Let us begin with a phenylalanine. It sat on a loop beside the strands of our target, a thiamine-binding protein domain-containing protein from Actinomycetota, and both chains of an antibody Fv closed around it.

The target sequence: MADITIEFTIEPFTDGAPGAHVTRAIEAVEALGISVEIGPFGSTVRVDETRAGEVLSALTTAAYANGATHVTIDTEKSASA

The starting antibody: VH: QVQLQESGPGLVKPSETLSLTCTVSGFSVSSALLHWVRQAPGKGLEWLGVIFAGGGTAYNTPFTSRLTISVDTSKNQFSLKLSSVTAADTAVYYCARGLAHYFKHWGQGTLVTVSS VL: EIVLTQSPDFQSVTPKEKVTITCRASQSIGKNLHWYQQKPDQSPKLLIKHADELQSGIPSRFSGSGSGTDFTLTINSLEAEDAATYYCQQASLLPVTFGQGTKLEIK

Folding the sequences together gives this model.
């Protein structure tokens, strides 16, 4: 049951199409079988509490390996599932 | 406790620069997306722009030539400068902390009147 | 730019009634639709995020639904303190936009 919301922003921001730092990070999370809601400022993932650390590791590793200069992450316990 | 508070002059003359500061506590300006949103009296909400935690910016199209958003990490503040103001810029100005898609925390708002 | 159109613009309601407010997007925004309450002389307050996720600390009489272009905010058993203006907001595309607002008054 998904009870953690992870919201993240990967810089630099590019107007239009996202760079590899963003696309590779999203791909890394999706490879875990987790859907990503993508937006212009950042993305949102909902996961079970036991998988939250796995998601954070995948997204930050892929982002910085592909040119990210800053990653902002917020996590919150969600009331819906 | 997360708090945001706007400060600056309440009256600005036409053609001058509107300058506001948002002082934040309970989080670092370098850890969040920081927005300015305004509301003309009796009207709806209008997004002005954002500064990202790493310092990049994005502005709403009508404001790209007049608006600057900047951060002072040592004071834990971020600011808005809007040049060449007219009466149409009279509004309550809010600073807000956003995440990926929405505005979780808002300042109290400050009214700025543009008048001779 | 994505236009959000709310309905109704204004509604006068009796306490304990069910209230429904709609928001229609000019193009699909998935579930990237968020609802705010603004009481007079106050800043907006987040109620619902991602169309249907209740923000922590918000009473359970508030709920949201919808995806794509048609969204609904519902207040089940309205209370006097719910008199306010309600806004929807999207950030699926830049610029971020808000609906024009729906003002609720209590009889």
């Amino acid at each position: 049951m998904a009870d953690i919301t992870i919201e993240f922003t990967i810089e630099p921001f590019t107007d239009g199409a996202p760079g590899a730092h963003v696309t590779r990070a999203i791909e890394a999370v999706e490879a875990l079988g987790i859907s990503v809601e993508i937006g212009p400022f950042g993305s949102t993932v909902r996961v079970d509490e036991t998988r939250a650390g796995e998601v954070l590791s995948a997204l930050t590793t892929a982002a910085y390996a592909n040119g990210a200069t800053h990653v902002t992450i917020d996590t919150e316990k969600s009331a819906s599932a | 406790q997360v708090q945001l508070q706007e400060s600056g002059p309440g009256l600005v003359k036409p053609s001058e620069t509107l300058s506001l500061t948002c002082t934040v506590s309970g989080f670092s300006v370098s850890s969040a997306l920081l927005h300015w949103v305004r509301q003309a009296p009796g009207k709806g909400l209008e997004w002005l722009g954002v500064i990202f935690a790493g310092g990049g910016t994005a502005y709403n199209t009508p404001f790209t030539s007049r608006l600057t958003i900047s951060v002072d990490t040592s004071k834990n503040q971020f600011s808005l400068k809007l040049s060449s103001v007219t009466a149409a810029d009279t509004a309550v100005y809010y600073c807000a902390r956003g995440l990926a898609h929405y505005f979780k925390h808002w300042g109290q708002g400050t009214l700025v009147t543009v008048s001779s | 730019e994505i236009v959000l159109t709310q309905s109704p613009d204004f509604q006068s309601v009796t306490p304990k009634e069910k209230v429904t407010i709609t928001c229609r997007a000019s193009q699909s925004i998935g579930k990237n639709l968020h609802w705010y309450q603004q009481k007079p002389d106050q800043s907006p307050k987040l109620l619902i995020k991602h169309a249907d996720e209740l923000q922590s600390g918000i009473p359970s009489r508030f709920s949201g639904s919808g995806s794509g272009t048609d969204f609904t905010l519902t207040i089940n058993s309205l209370e006097a303190e719910d008199a306010a203006t309600y806004y929807c907001q999207q950030a699926s595309l830049l610029p971020v936009t808000f609906g024009q607002g729906t003002k609720l008054e209590i009889k």

Every structure and outcome here came from computation, not from experiment. Numbering runs sequentially along each chain; antibody residues carry VH or VL, and all others are the target's.

That phenylalanine, Phe41, was surrounded by VH Leu33, VH His35, VH Trp47, VH Val50, VH Phe52, VL Leu94 and VL Val96. Elsewhere the site offered charges: Glu7, Glu11, Glu37, Asp74, Glu76 and Arg46. Each trial started from the best design so far, the incumbent.

## Trial 1: Four tyrosines

The predicted effect of VH A100Y, VH K104Y, VL K31Y and VL L94Y on binding was detrimental. Beforehand, VH Ala100 lay against Glu7 and Gly42, VH Lys104 paired with Glu76, VL Lys31 grazed Glu37, and VL Leu94 covered Pro40 and Phe41. The variant could not be placed reliably, so crowding by the large rings remained a guess.

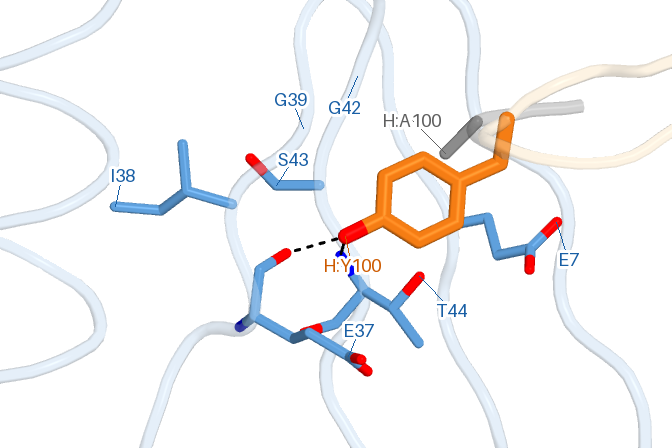
VH A100Y, with the old side chain gray, the new one orange, and target residues including Glu7 and Gly42 blue. The close-ups each come from a single predicted structure, whose polar contacts are dashed; a bond that most other predictions lack is treated as absent in the text.

## Trial 2: Beside Pro40

In the VL L93E variant, the modelled interaction was preserved. Leucine and glutamate alike only brushed Pro40, suggesting that this CDR-L3 position was too peripheral for the charge to matter. The starting design stayed.

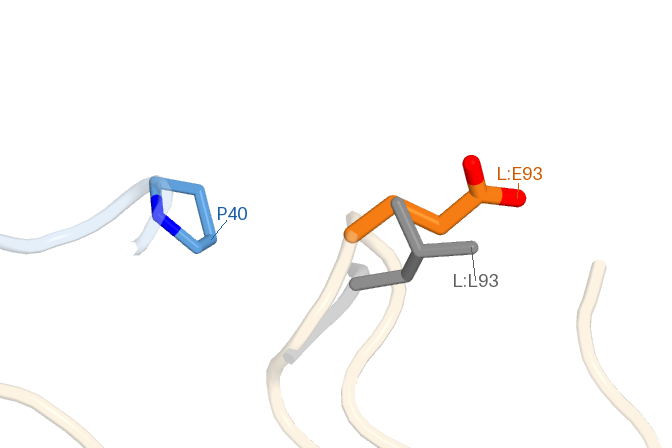
VL L93E beside Pro40.

## Trial 3: A histidine in CDR-H3

VH H101L seemed to diminish predicted affinity and was dropped. Histidine had hydrogen-bonded to Thr44, whereas leucine rested against Glu37. A nonpolar contact with an acidic residue was probably poor compensation for that bond.

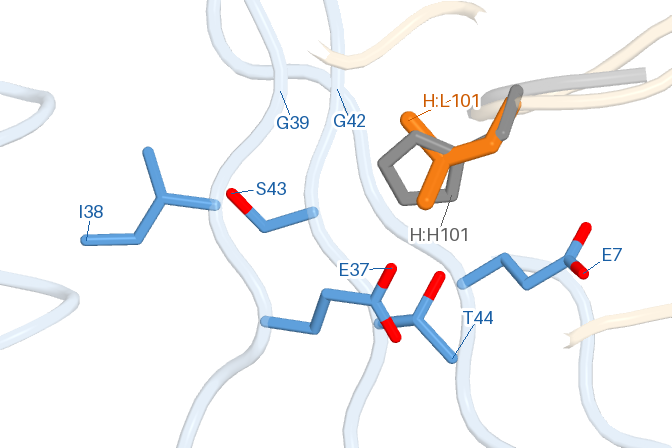
VH H101L near Glu37 and Thr44.

## Trial 4: Both second loops

VH G54A with VL S56P was computed to be affinity-neutral, and neither was kept. VH Ala54 retained glycine's backbone hydrogen bond to Glu11 and added packing there, while VH Ala100 lost touch with Gly42; these may have offset each other. VL position 56 hardly reached Glu76 in either form.

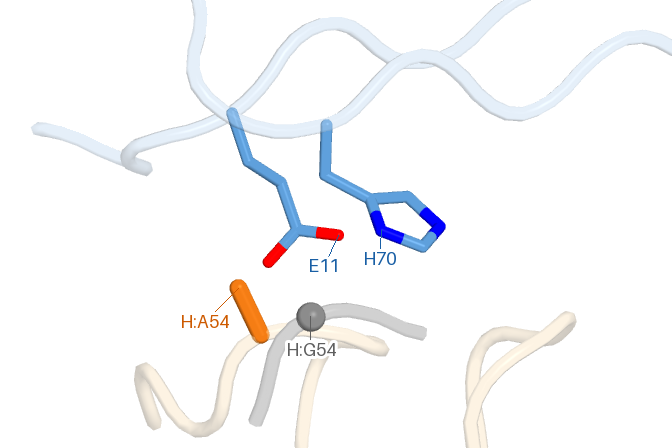
VH G54A with Glu11 and His70.

## Trial 5: A valine in CDR-L3

The effect of VL V96A on predicted binding was favorable, and this variant became the incumbent. Alanine still touched Phe41, as valine had, and VH His101 gained contact with Glu37. Removing two methyl groups may have let the ring settle more comfortably between the chains.

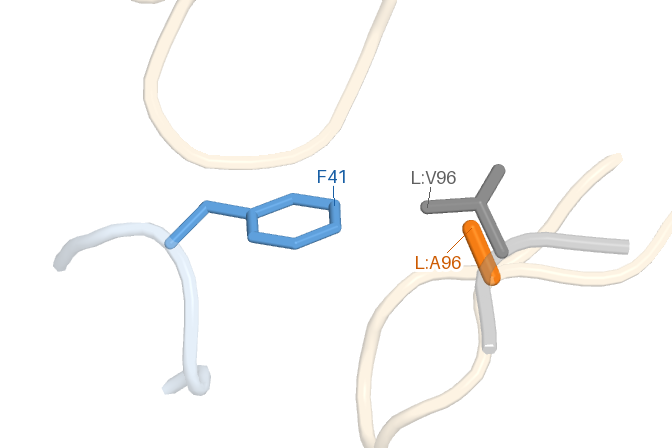
VL V96A against Phe41.

## Trial 6: CDR-H1 and CDR-L2

With VH H35F and VL D52V, the modelled interaction was weakened, so the incumbent stood. VH Phe35 met Phe41 just as histidine had, and VL Val52 lost aspartate's faint contact with Ala81. The contacts did not really explain the decline.

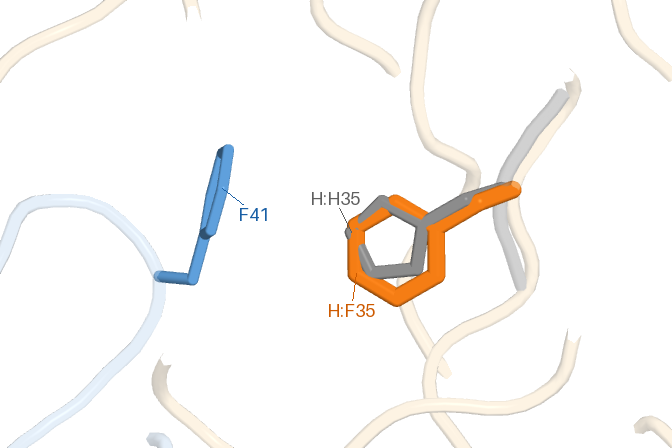
VH H35F against Phe41.

## Trial 7: Two small side chains

VH G54A with VL A91S appeared to lower computed affinity, and the pair was discarded. VH Ala54 kept the backbone bond to Glu11 and touched His70. VL Ala91 had pressed against Phe41, but serine only skimmed Gly39 and Pro40, and both VL Asn32 and VL His50 lost hydrogen bonds to Glu37. Since VH G54A had been tolerated earlier, suspicion fell on the polar serine, though it was never tested alone.

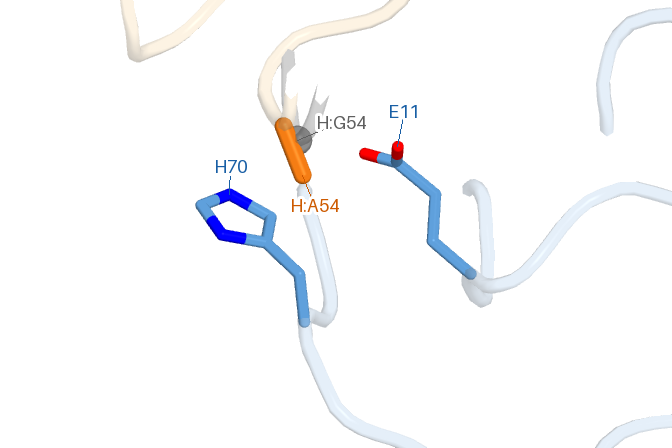
VH G54A beside Glu11 and His70.

## Trial 8: Facing Arg46

VL E53L, in CDR-L2, was an affinity-neutral change in the prediction and was not adopted here. Leucine gave up glutamate's salt bridge to Arg46 but still lay against that residue, and VL His50 gained a backbone hydrogen bond with it. The charge pair was apparently replaceable.

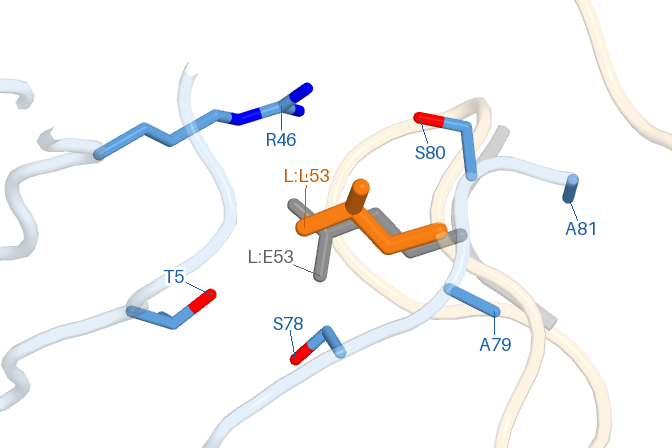
VL E53L with Arg46, Thr5 and the tail from Ser78 to Ala81.

## Trial 9: Two leucines

The predicted effect of VH L33Y with VL L94V was strongly detrimental. In CDR-H1, tyrosine kept leucine's contact with Thr9 and hydrogen-bonded to Glu11, but left Phe41. VL Val94 held Pro40 and Phe41 while losing Phe13. VL Glu53 gained a bond to Thr5, yet VH Phe52 came off Thr9 and VH Ala100 off Ser43. New polar contacts seemingly could not repay the disturbed packing, and the incumbent remained.

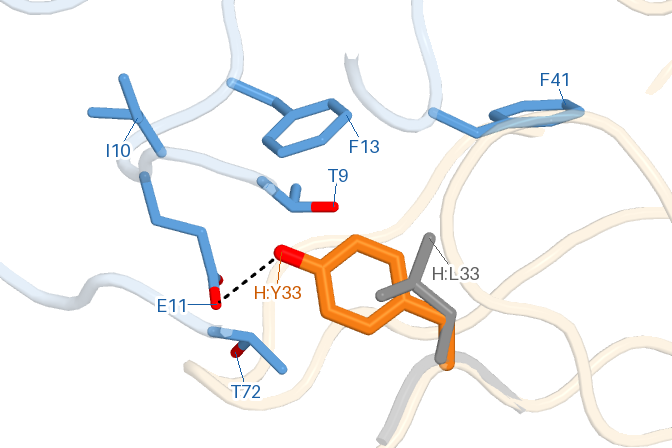
VH L33Y among Thr9, Glu11, Phe13 and Phe41.

## Trial 10: A valine and an aspartate

In the variant carrying VH V50L and VL D52K, the computed interaction was weakened, and both were dropped. VH Leu50 still met Phe41, while VL Lys52 lost the slight touch on Ala81. Hydrogen bonds from VH Ala53 to Glu11 and VL His50 to Glu7 disappeared, perhaps because extra bulk beside Phe41 shifted the fit, although the charge reversal could also have contributed.

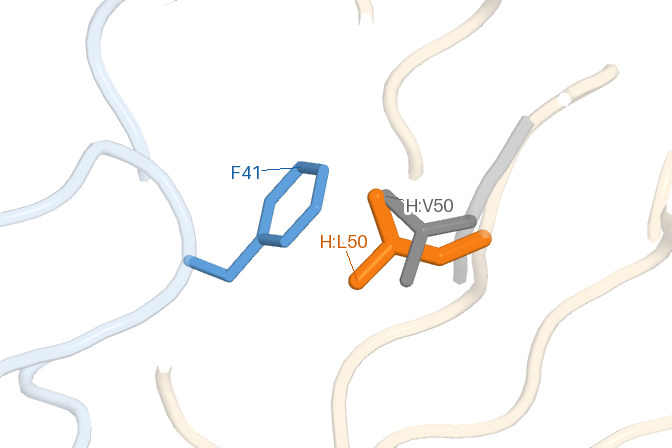
VH V50L against Phe41.

## Trial 11: A framework charge

VL K49E seemed to reduce expected affinity and was rejected. Lysine had formed a salt bridge with Glu76; glutamate paired with Arg46 instead. VL Glu53 lost its own bridge to Arg46, and VL His50 its bond to Glu7. New contacts from VH Arg97 to Asp74 and VH Leu99 to Thr72 apparently did not compensate.

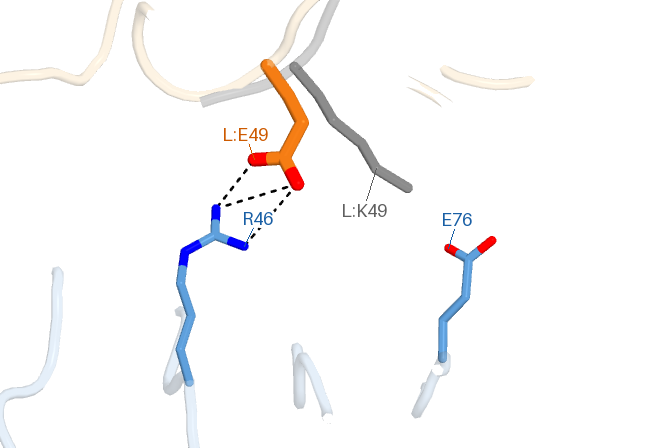
VL K49E with Arg46 and Glu76.

## Trial 12: Four loops at once

Together, VH T57F, VH A100S, VL N32R and VL S92V were predicted to be sharply affinity-reducing, and none was kept. VH Ser100 stayed on Glu7 but exchanged alanine's packing against Gly42 and Ser43 for a hydrogen bond to Thr44. VL Arg32 leaned on Glu37 and bonded to the Ile38 backbone, replacing asparagine's backbone bond with Glu37. The other two positions remained marginal.

Although VH gained backbone bonds with Glu11 and Thr9, VH His101 left Glu37, and VL His50 lost its bonds to Glu7 and Glu37. That disruption may have mattered, but no single change could be blamed.

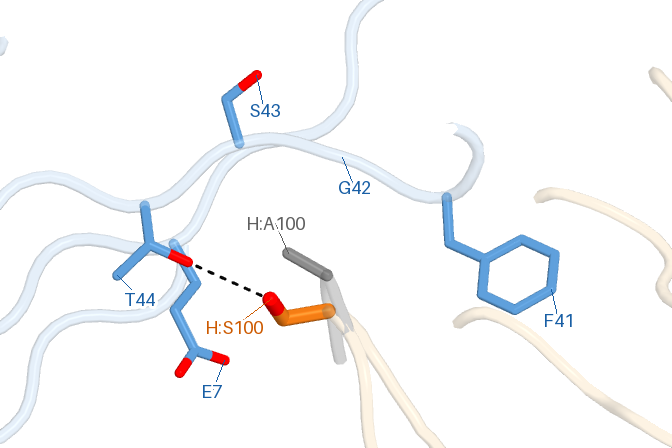
VH A100S near Glu7, Gly42, Ser43 and Thr44.

## Trial 13: In and beside CDR-L2

The effect of VL K49V with VL L54W on modelled binding was detrimental, leaving the incumbent in place. Neither new residue held a steady contact, so the Glu76 salt bridge and a light touch on Ala79 vanished. VL His50 switched from Glu7 to Arg46, and VH Tyr102 lost its packing against Glu7, though VH Ala100 gained a backbone bond there. As in trial 11, losing the lysine was a plausible cause.

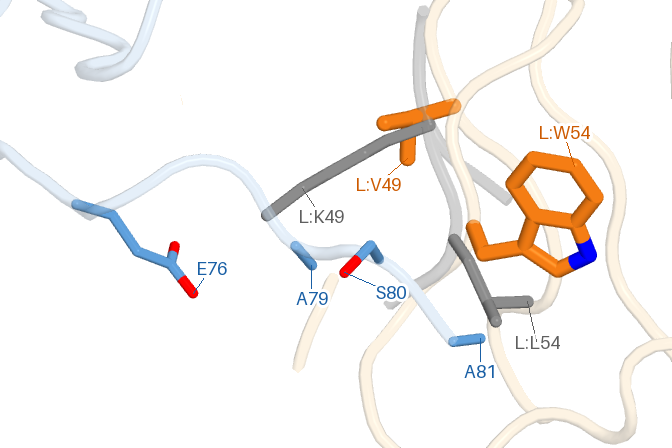
VL L54W and VL K49V with Glu76, Ala79, Ser80 and Ala81.

## Trial 14: CDR-H2 and two VL loops

With VH G54L, VH G56D, VL E53L and VL L94S, the predicted interaction was strengthened, and all four entered the incumbent. VH Leu54 kept the backbone bond to Glu11 and added packing against Glu11 and His70. VH Asp56 reached Phe13, where glycine had merely grazed Glu11. VL Leu53 again lay on Arg46 without the salt bridge, and the smaller VL Ser94 released Phe13 but retained Pro40 and Phe41.

Around them, VH Ala58 met Phe41, VH Leu99 met Thr72 and VH His101 met Pro40, while VH His35 left Phe41 and VH Ala100 left Gly42 and Ser43. Filling space at the glycines while making room near Phe41 may have improved the fit, but the credit belonged to the set.

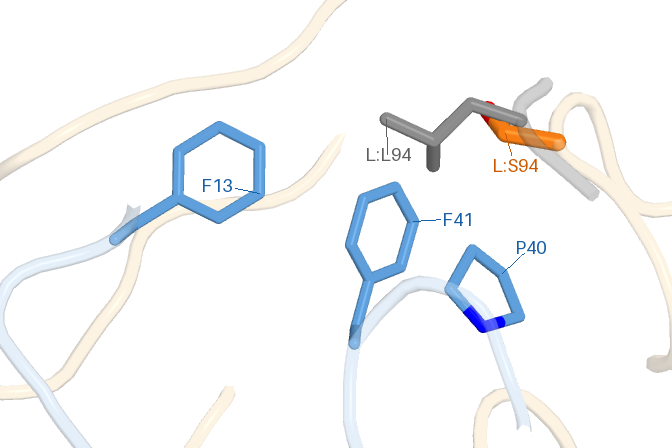
VL L94S with Phe13, Pro40 and Phe41.

## Trial 15: CDR-L1 at Glu37

VL I29V with VL N32S seemed to enhance predicted affinity, and both were carried forward. VL Val29 just reached Glu37, where isoleucine had made no lasting contact. VL Ser32 kept asparagine's backbone bond with Glu37 and added a side-chain hydrogen bond, while VL His50 lost its own bond to that residue. A short hydroxyl side chain suits a carboxylate and may explain the gain, though the changes were not separated.

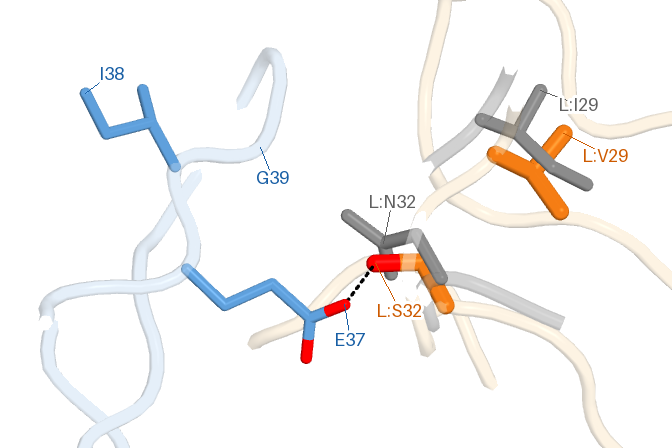
VL N32S and VL I29V beside Glu37, Ile38 and Gly39.

## What the target asked for

The design from trial 15 was the best overall, with a confidently modelled interface and far better predicted binding than the start. It carried VH G54L and G56D, together with VL I29V, N32S, E53L, L94S and V96A.

Its sequence: VH: QVQLQESGPGLVKPSETLSLTCTVSGFSVSSALLHWVRQAPGKGLEWLGVIFALGDTAYNTPFTSRLTISVDTSKNQFSLKLSSVTAADTAVYYCARGLAHYFKHWGQGTLVTVSS VL: EIVLTQSPDFQSVTPKEKVTITCRASQSVGKSLHWYQQKPDQSPKLLIKHADLLQSGIPSRFSGSGSGTDFTLTINSLEAEDAATYYCQQASLSPATFGQGTKLEIK

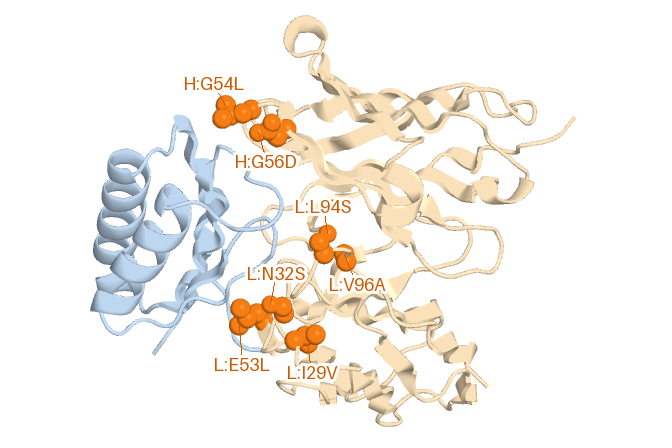
The final complex, with the target pale blue, the antibody pale orange, and side chains that differ from the start as orange spheres.

So, back to Phe41. The predictions favored enclosing it with VH Trp47, VH Val50 and VH Phe52, complemented by small residues: alanine at VL 96, the only change that helped in isolation, and serine at VL 94 as part of a group. That group also placed leucine at VH 54 against Glu11 and His70, and aspartate at VH 56 against Phe13.

Across the polar surface, they favored keeping histidine at VH 101 and lysine at VL 49, opposite Glu76. The best design also offered VH Lys104 to Asp74 and Glu76, and hydrogen-bond donors to the other acids: VL Ser32 for Glu37, VH Tyr102 and VL His50 for Glu7, and the CDR-H2 backbone for Glu11. Arg46 accepted either glutamate or leucine at VL 53.

Variants that enlarged side chains around Phe41 fared worse, though always with other changes present, as did every variant that lost the bond between VL His50 and Glu7. In short, the predictions favored leaving the phenylalanine room and keeping the acidic residues partnered.